Biochemist: A tyrosine stands out on the strand running through this site on bacterial alkylmercury lyase, our target.

The target sequence is: MIEFQYFEGCPNSMQSLAILREFMTIAKISEDKLEIVLITNVEMARKKNFQGSPTILINGVDIYTMKKPTGYSFSCRIYEINGVSTGKLPLSFIQDRYKELLIDKK

The starting minibinder is: GPKKSSFEETLEFEGIEFLLKIESENGIYEIEVTNIDNPSFHAVKEYNEEEDEDEDKYVPIGVPFKAKDGEMRMLQVKISKSFLKKLQ

Backbone model:
């Protein structure tokens, strides 16, 4: 189960979702394995342990941290990848983290 | 007693004013940045000093705002971890 969480005010959400769908196509993951969750306020962010927009969870694991989320952030998420700040996860990053999760699921 | 603190400061970026609020208790910080003239554009983040595994010296928070050209953009606010410790 893949969960895509986003906050509507953040500029990277639609681009990030498009990248995630491209990954799913390459990995032959059916669309019905994707849940899209709009985070509408701080209280929802707190209850969901939202880490900022966008967030991608695979089986409850945040693919940026490789951990189940704690705390919360109702914000536009900032990723640090290879020393570069970005608002979205590149396709190759998602692919690599998915492979790591498959190995760890033994 | 419990270690509690609060901090407020106005920030300005490209003619837009933001209110930065930081409230803390026992190494757990709630950081809020709000566009003063358009409060629906805000961000709130919880930072837990004890659970922090990031080597960066800053806590980032990305704040949505509407730029002068009408486009939605993100302002990255970086808050020094050493500054946060001084608040307690």
């Amino acid at each position: 189960m893949i969960e895509f969480q986003y906050f509507e005010g953040c500029p990277n959400s639609m681009q990030s979702l498009a990248i995630l769908r491209e990954f799913m196509t390459i990995a032959k993951i059916s669309e019905d394995k994707l849940e899209i969750v709009l985070i509408t306020n701080v209280e929802m962010a707190r209850k969901k342990n939202f880490q900022g927009s966008p967030t991608i969870l695979i089986n409850g694991v945040d693919i940026y941290t490789m951990k189940k989320p704690t705390g919360y952030s109702f914000s536009c998420r900032i990723y640090e990848i290879n020393g570069v700040s970005t608002g979205k996860l590149p396709l190759s990053f998602i692919q690599d983290r998915y492979k790591e999760l498959l190995i760890d699921k033994k | 007693g419990p270690k509690k603190s609060s901090f407020e400061e106005t920030l300005e970026f490209e003619g837009i004013e933001f209110l930065l609020k930081i409230e803390s208790e026992n190494g757990i910080y709630e950081i809020e940045v709000t566009n003063i003239d358009n409060p629906s554009f805000h961000a709130v983040k919880e930072y837990n000093e004890e659970e922090d595994e990031d080597e960066d010296k800053y806590v980032p928070i990305g704040v949505p705002f509407k730029a002068k050209d009408g486009e939605m953009r993100m302002l990255q606010v970086k808050i020094s971890k050493s500054f946060l410790k001084k608040l307690q």

Structural biologist: All structures and binding effects here are computed predictions, not measurements.

Biochemist: The first trial gives the binder proline in place of Glu30 and isoleucine in place of Val44. What happens?

Structural biologist: A predicted loss. Glu30, on binder strand 3, forms a salt bridge with target Arg46 and a hydrogen bond to target Tyr72; proline keeps neither and generally suits strands poorly. Isoleucine preserves valine's contacts, including backbone pairing with target Phe74, so proline is the likelier cause.

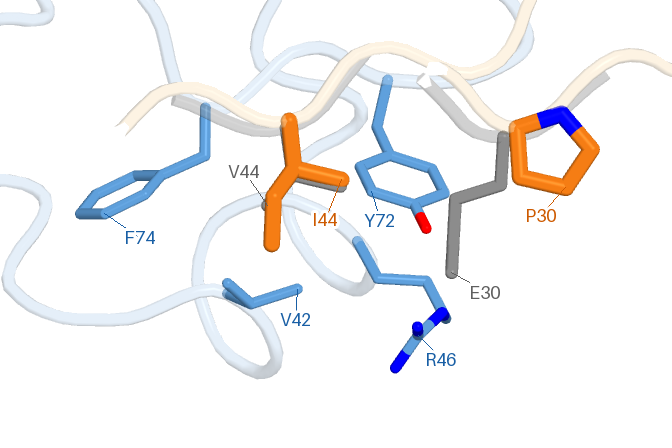
Proline at 30 and isoleucine at 44 near target Val42, Arg46, Tyr72 and Phe74, with old side chains gray, new ones orange and target residues blue. Dashes in these pictures mark polar contacts in a single prediction; some don't hold up in repeat predictions, and the text doesn't count them.

Biochemist: And tyrosine in place of Lys45, with tryptophan in place of Pro64?

Structural biologist: Predicted affinity is much lower. Pro64, on strand 5, nestles against target Phe7 and Cys76, where tryptophan may not fit. The variant cannot be placed reliably, however, and either change could be responsible.

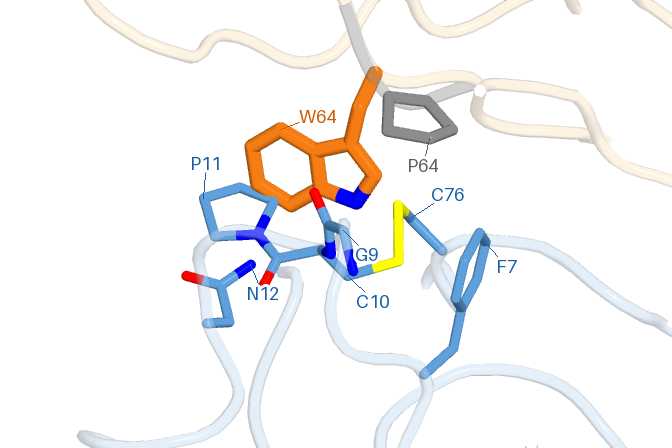
Tryptophan at 64, overlaid on the earlier pose, near target Phe7, Pro11 and Cys76.

Biochemist: What about just arginine in place of Lys45?

Structural biologist: Predicted binding is essentially unchanged. Both long, positive side chains lie against target Ser73. The starting design remains the incumbent.

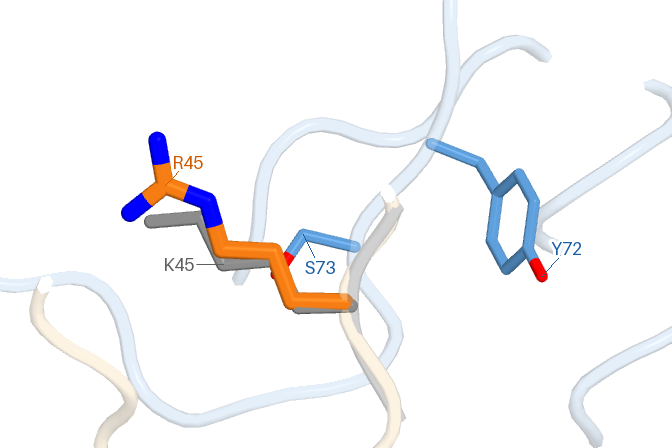
Arginine at 45 beside target Tyr72 and Ser73.

Biochemist: Methionine in place of His42, on strand 4?

Structural biologist: That is a better predicted binder, and the new incumbent. Histidine rests on target Phe74, while methionine also reaches target Val42 in this model. A flexible, nonpolar chain plausibly suits that hydrophobic patch.

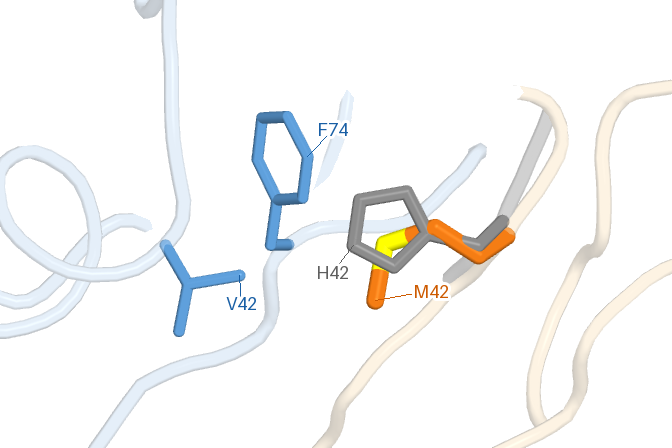
Methionine at 42 with target Val42 and Phe74.

Biochemist: Along that strand, how do methionine in place of Lys45 and aspartate in place of Glu46 fare?

Structural biologist: They bring a predicted gain, and both carry forward. Methionine keeps the contact with target Ser73 while removing a charge. Aspartate retains backbone pairing with target Tyr72, adds a hydrogen bond to that residue's backbone and meets target Gly71. Either change could supply the benefit.

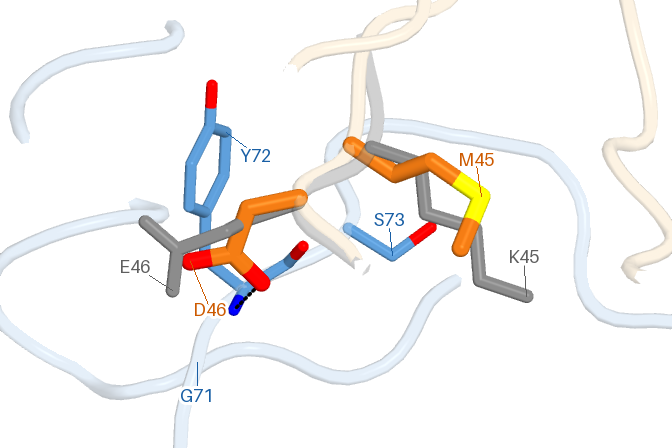
Methionine at 45 and aspartate at 46 along target Gly71, Tyr72 and Ser73.

Biochemist: Phenylalanine in place of Glu30, with tyrosine in place of Ala43?

Structural biologist: A large predicted loss. Phenylalanine gives up the salt bridge and only grazes target Tyr72. Tyrosine keeps alanine's contact with target Ser75 and reaches target Phe7, but binder Met42 leaves target Phe74. The added contacts apparently cannot make up for those lost.

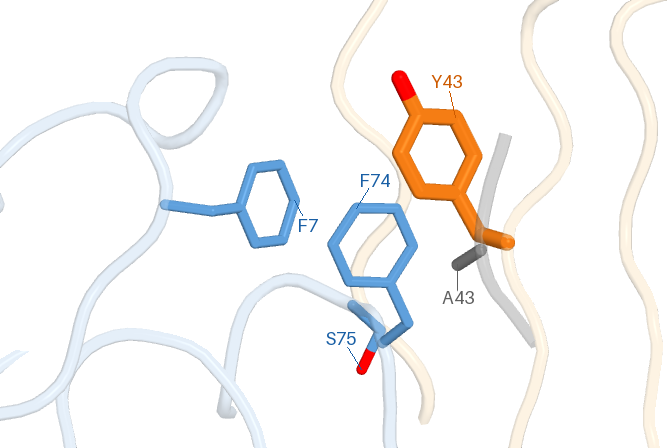
Tyrosine at 43 near target Phe7, Phe74 and Ser75.

Biochemist: Valine in place of Ala43, and tryptophan in place of Asp46?

Structural biologist: This is a much poorer predicted binder. Backbone pairing at 46 survives, but aspartate's extra hydrogen bond goes. Binder Glu30 also loses its salt bridge, and Met42 its contact with target Phe74, suggesting that the added bulk shifts the interface.

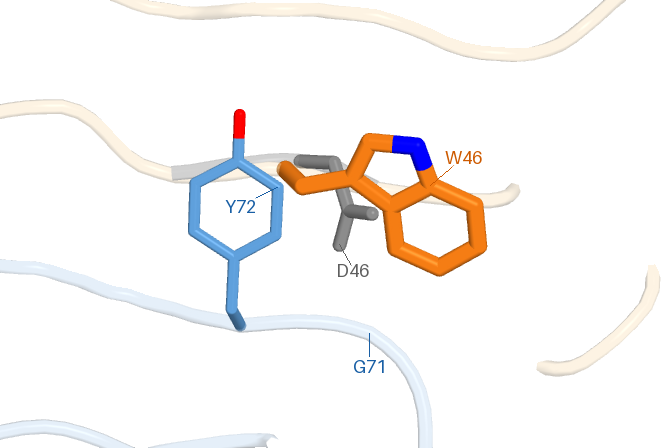
Tryptophan at 46 beside target Gly71 and Tyr72.

Biochemist: What follows from tryptophan in place of Val44 and serine in place of Val63?

Structural biologist: Far lower predicted affinity, which the contacts do not explain. Tryptophan keeps valine's interactions and adds a hydrogen bond to target Tyr72, while position 63 only brushes target Cys76 either way. Losing strand-favoring valines might matter.

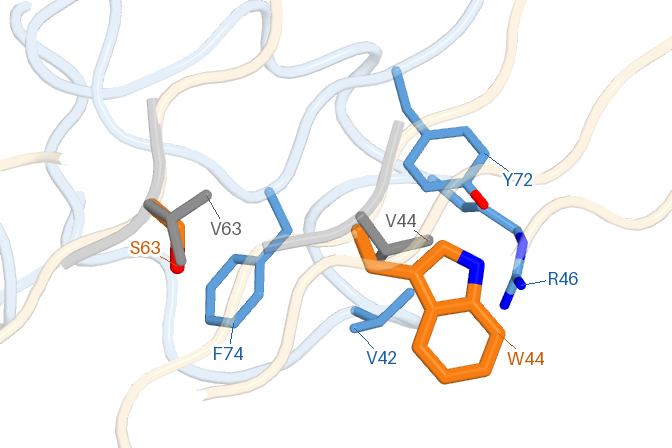
Tryptophan at 44 and serine at 63, with target Val42, Arg46, Tyr72 and Phe74.

Biochemist: In the binder's loop, phenylalanine in place of Glu51 and aspartate in place of Glu53?

Structural biologist: Predicted affinity holds level, so the incumbent stays. Aspartate preserves the salt bridge to target Lys67. Phenylalanine drops the hydrogen bond to target Thr70, which may therefore be dispensable.

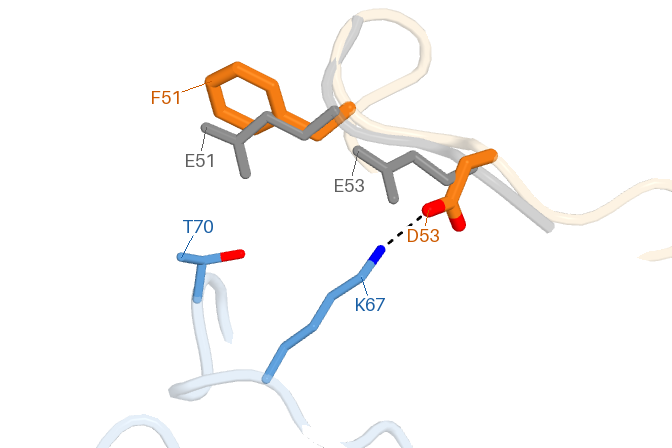
Phenylalanine at 51 and aspartate at 53, with target Lys67 and Thr70.

Biochemist: Glutamate in place of Asp46, with arginine in place of Gln76?

Structural biologist: There is no clear predicted difference, and neither is kept. Glutamate gives up aspartate's extra contacts but still pairs with target Tyr72. Arginine, on strand 6, leans on target Ile78 as glutamine does.

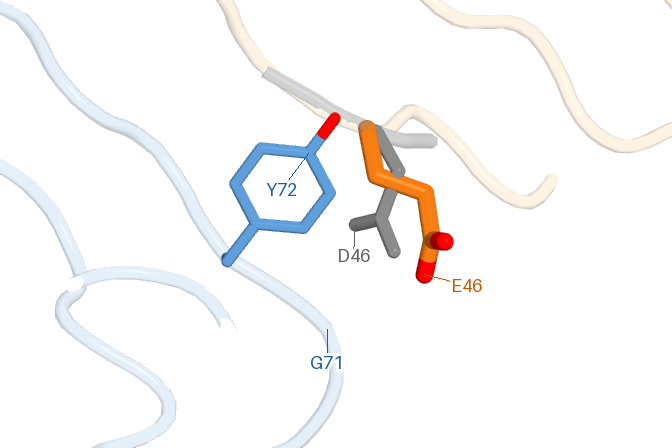
Glutamate at 46 beside target Gly71 and Tyr72.

Biochemist: And glutamate in place of Asp46 with valine in place of Met74?

Structural biologist: Predicted affinity is higher, making this the incumbent. Glutamate again sheds aspartate's extra contacts. Valine, on strand 6, stays against target Pro11 and Cys76 but no longer reaches Ile78. The previous trial points toward valine, perhaps for its compact, strand-favoring shape, though it is never tested alone.

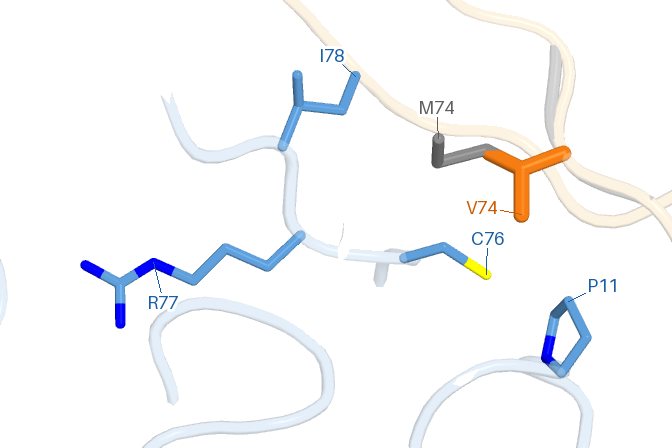
Valine at 74 with target Pro11, Cys76 and Ile78.

Biochemist: Glycine in place of Glu30, and phenylalanine in place of Gly62?

Structural biologist: The predicted loss is large. Glycine removes the links to target Arg46 and Tyr72. Phenylalanine keeps the backbone hydrogen bond with target Cys76 and settles against target Ile78, while binder Gln76 loses its contact there. Both lost polar bonds and crowding could contribute.

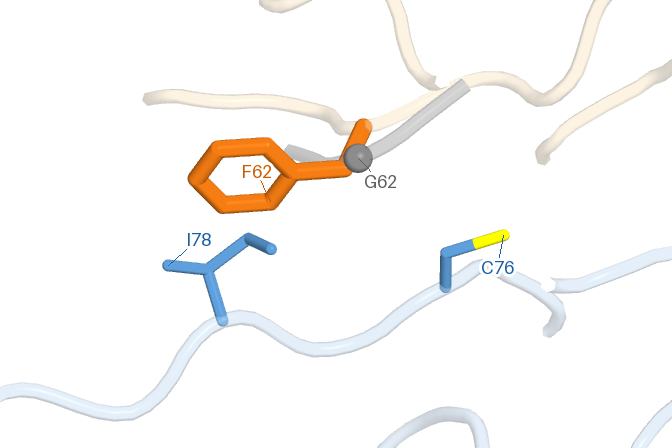
Phenylalanine at 62 near target Cys76 and Ile78.

Biochemist: How about glycine in place of Met45 and glutamate in place of Ile61?

Structural biologist: They make a far poorer predicted binder. Glycine abandons target Ser73 and may loosen strand 4. Ile61 only skims the target, whereas glutamate contacts target Arg77, though without a salt bridge. Binder Glu51 also loses its hydrogen bond.

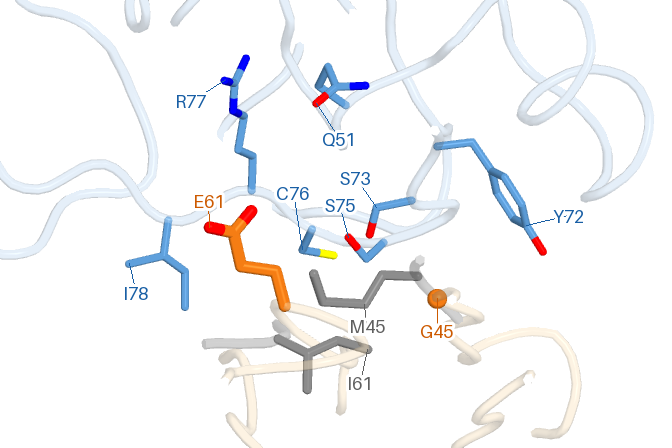
Glycine at 45 and glutamate at 61, with target Tyr72, Ser73, Ser75 and Arg77.

Biochemist: Histidine in place of Met42, and lysine in place of Met45?

Structural biologist: Restoring those starting residues gives a large predicted loss. They still touch target Phe74 and Ser73, respectively, so the difference probably lies in chemistry, with nonpolar chains preferred at one or both positions.

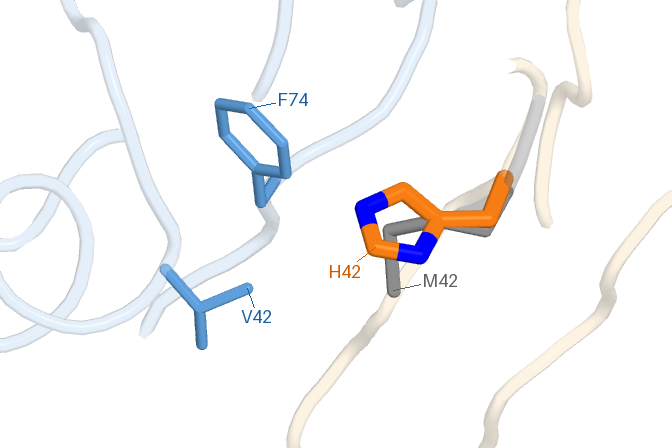
Histidine at 42 with target Val42 and Phe74.

Biochemist: Histidine in place of the binder's Met72?

Structural biologist: Predicted binding is about the same, and methionine stays. Either residue makes only glancing contact with target Gly9 and Pro11, consistent with a peripheral position.

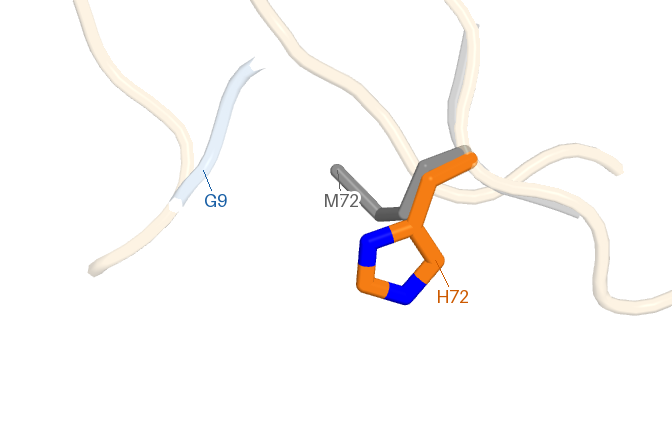
Histidine at binder position 72 near target Gly9.

Biochemist: Aspartate in place of Glu30, with arginine in place of Met45?

Structural biologist: Predicted affinity is much lower. Aspartate keeps the charge but seems too short, losing the bridge to target Arg46 and the hydrogen bond to target Tyr72. Arginine still meets target Ser73, and binder Val44 gains a backbone hydrogen bond there, but putting a charge back at 45 may also cost something.

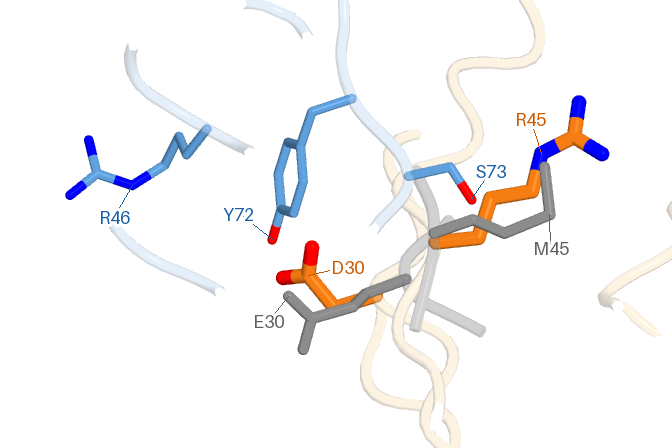
Aspartate at 30 and arginine at 45, with target Arg46, Tyr72 and Ser73.

Biochemist: Which design comes out best overall?

Structural biologist: The incumbent with methionine in place of His42, methionine in place of Lys45 and valine in place of Met74, position 46 having returned to glutamate. It is a far better predicted binder than the start, with a confidently modelled interface.

Its sequence is: GPKKSSFEETLEFEGIEFLLKIESENGIYEIEVTNIDNPSFMAVMEYNEEEDEDEDKYVPIGVPFKAKDGEMRVLQVKISKSFLKKLQ

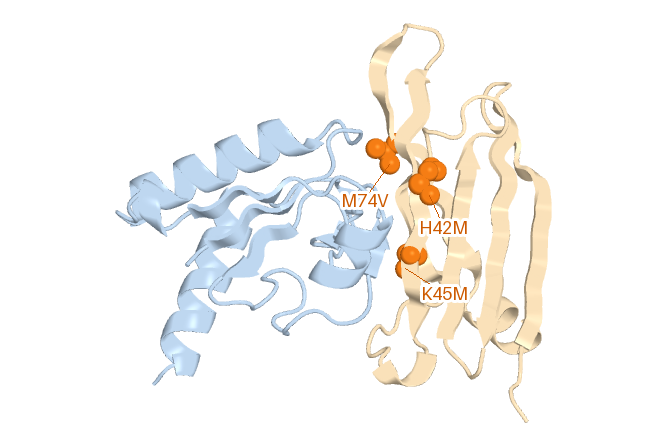
The final complex, with the target pale blue, the binder pale orange and side chains that differ from the start as orange spheres.

Biochemist: So what does this target want from a binder?

Structural biologist: The predictions favor backbone pairing from binder positions 44, 46 and 62 to target Phe74, Tyr72 and Cys76, surrounded by modest nonpolar side chains. Methionine at 42, against target Phe74, has the most direct support. Methionine at 45 over target Ser73 and valine at 74 against target Pro11 and Cys76 are supported by paired changes. Glutamate at 30 appears to have the charge and reach for target Arg46, while either acidic residue serves at 46 or 53.

They disfavor replacing Glu30, putting glycine at 45, or adding large aromatics at 43, 44, 46, 62 or 64, although each warning rests on paired changes. Extra contact alone is no guarantee of a predicted gain.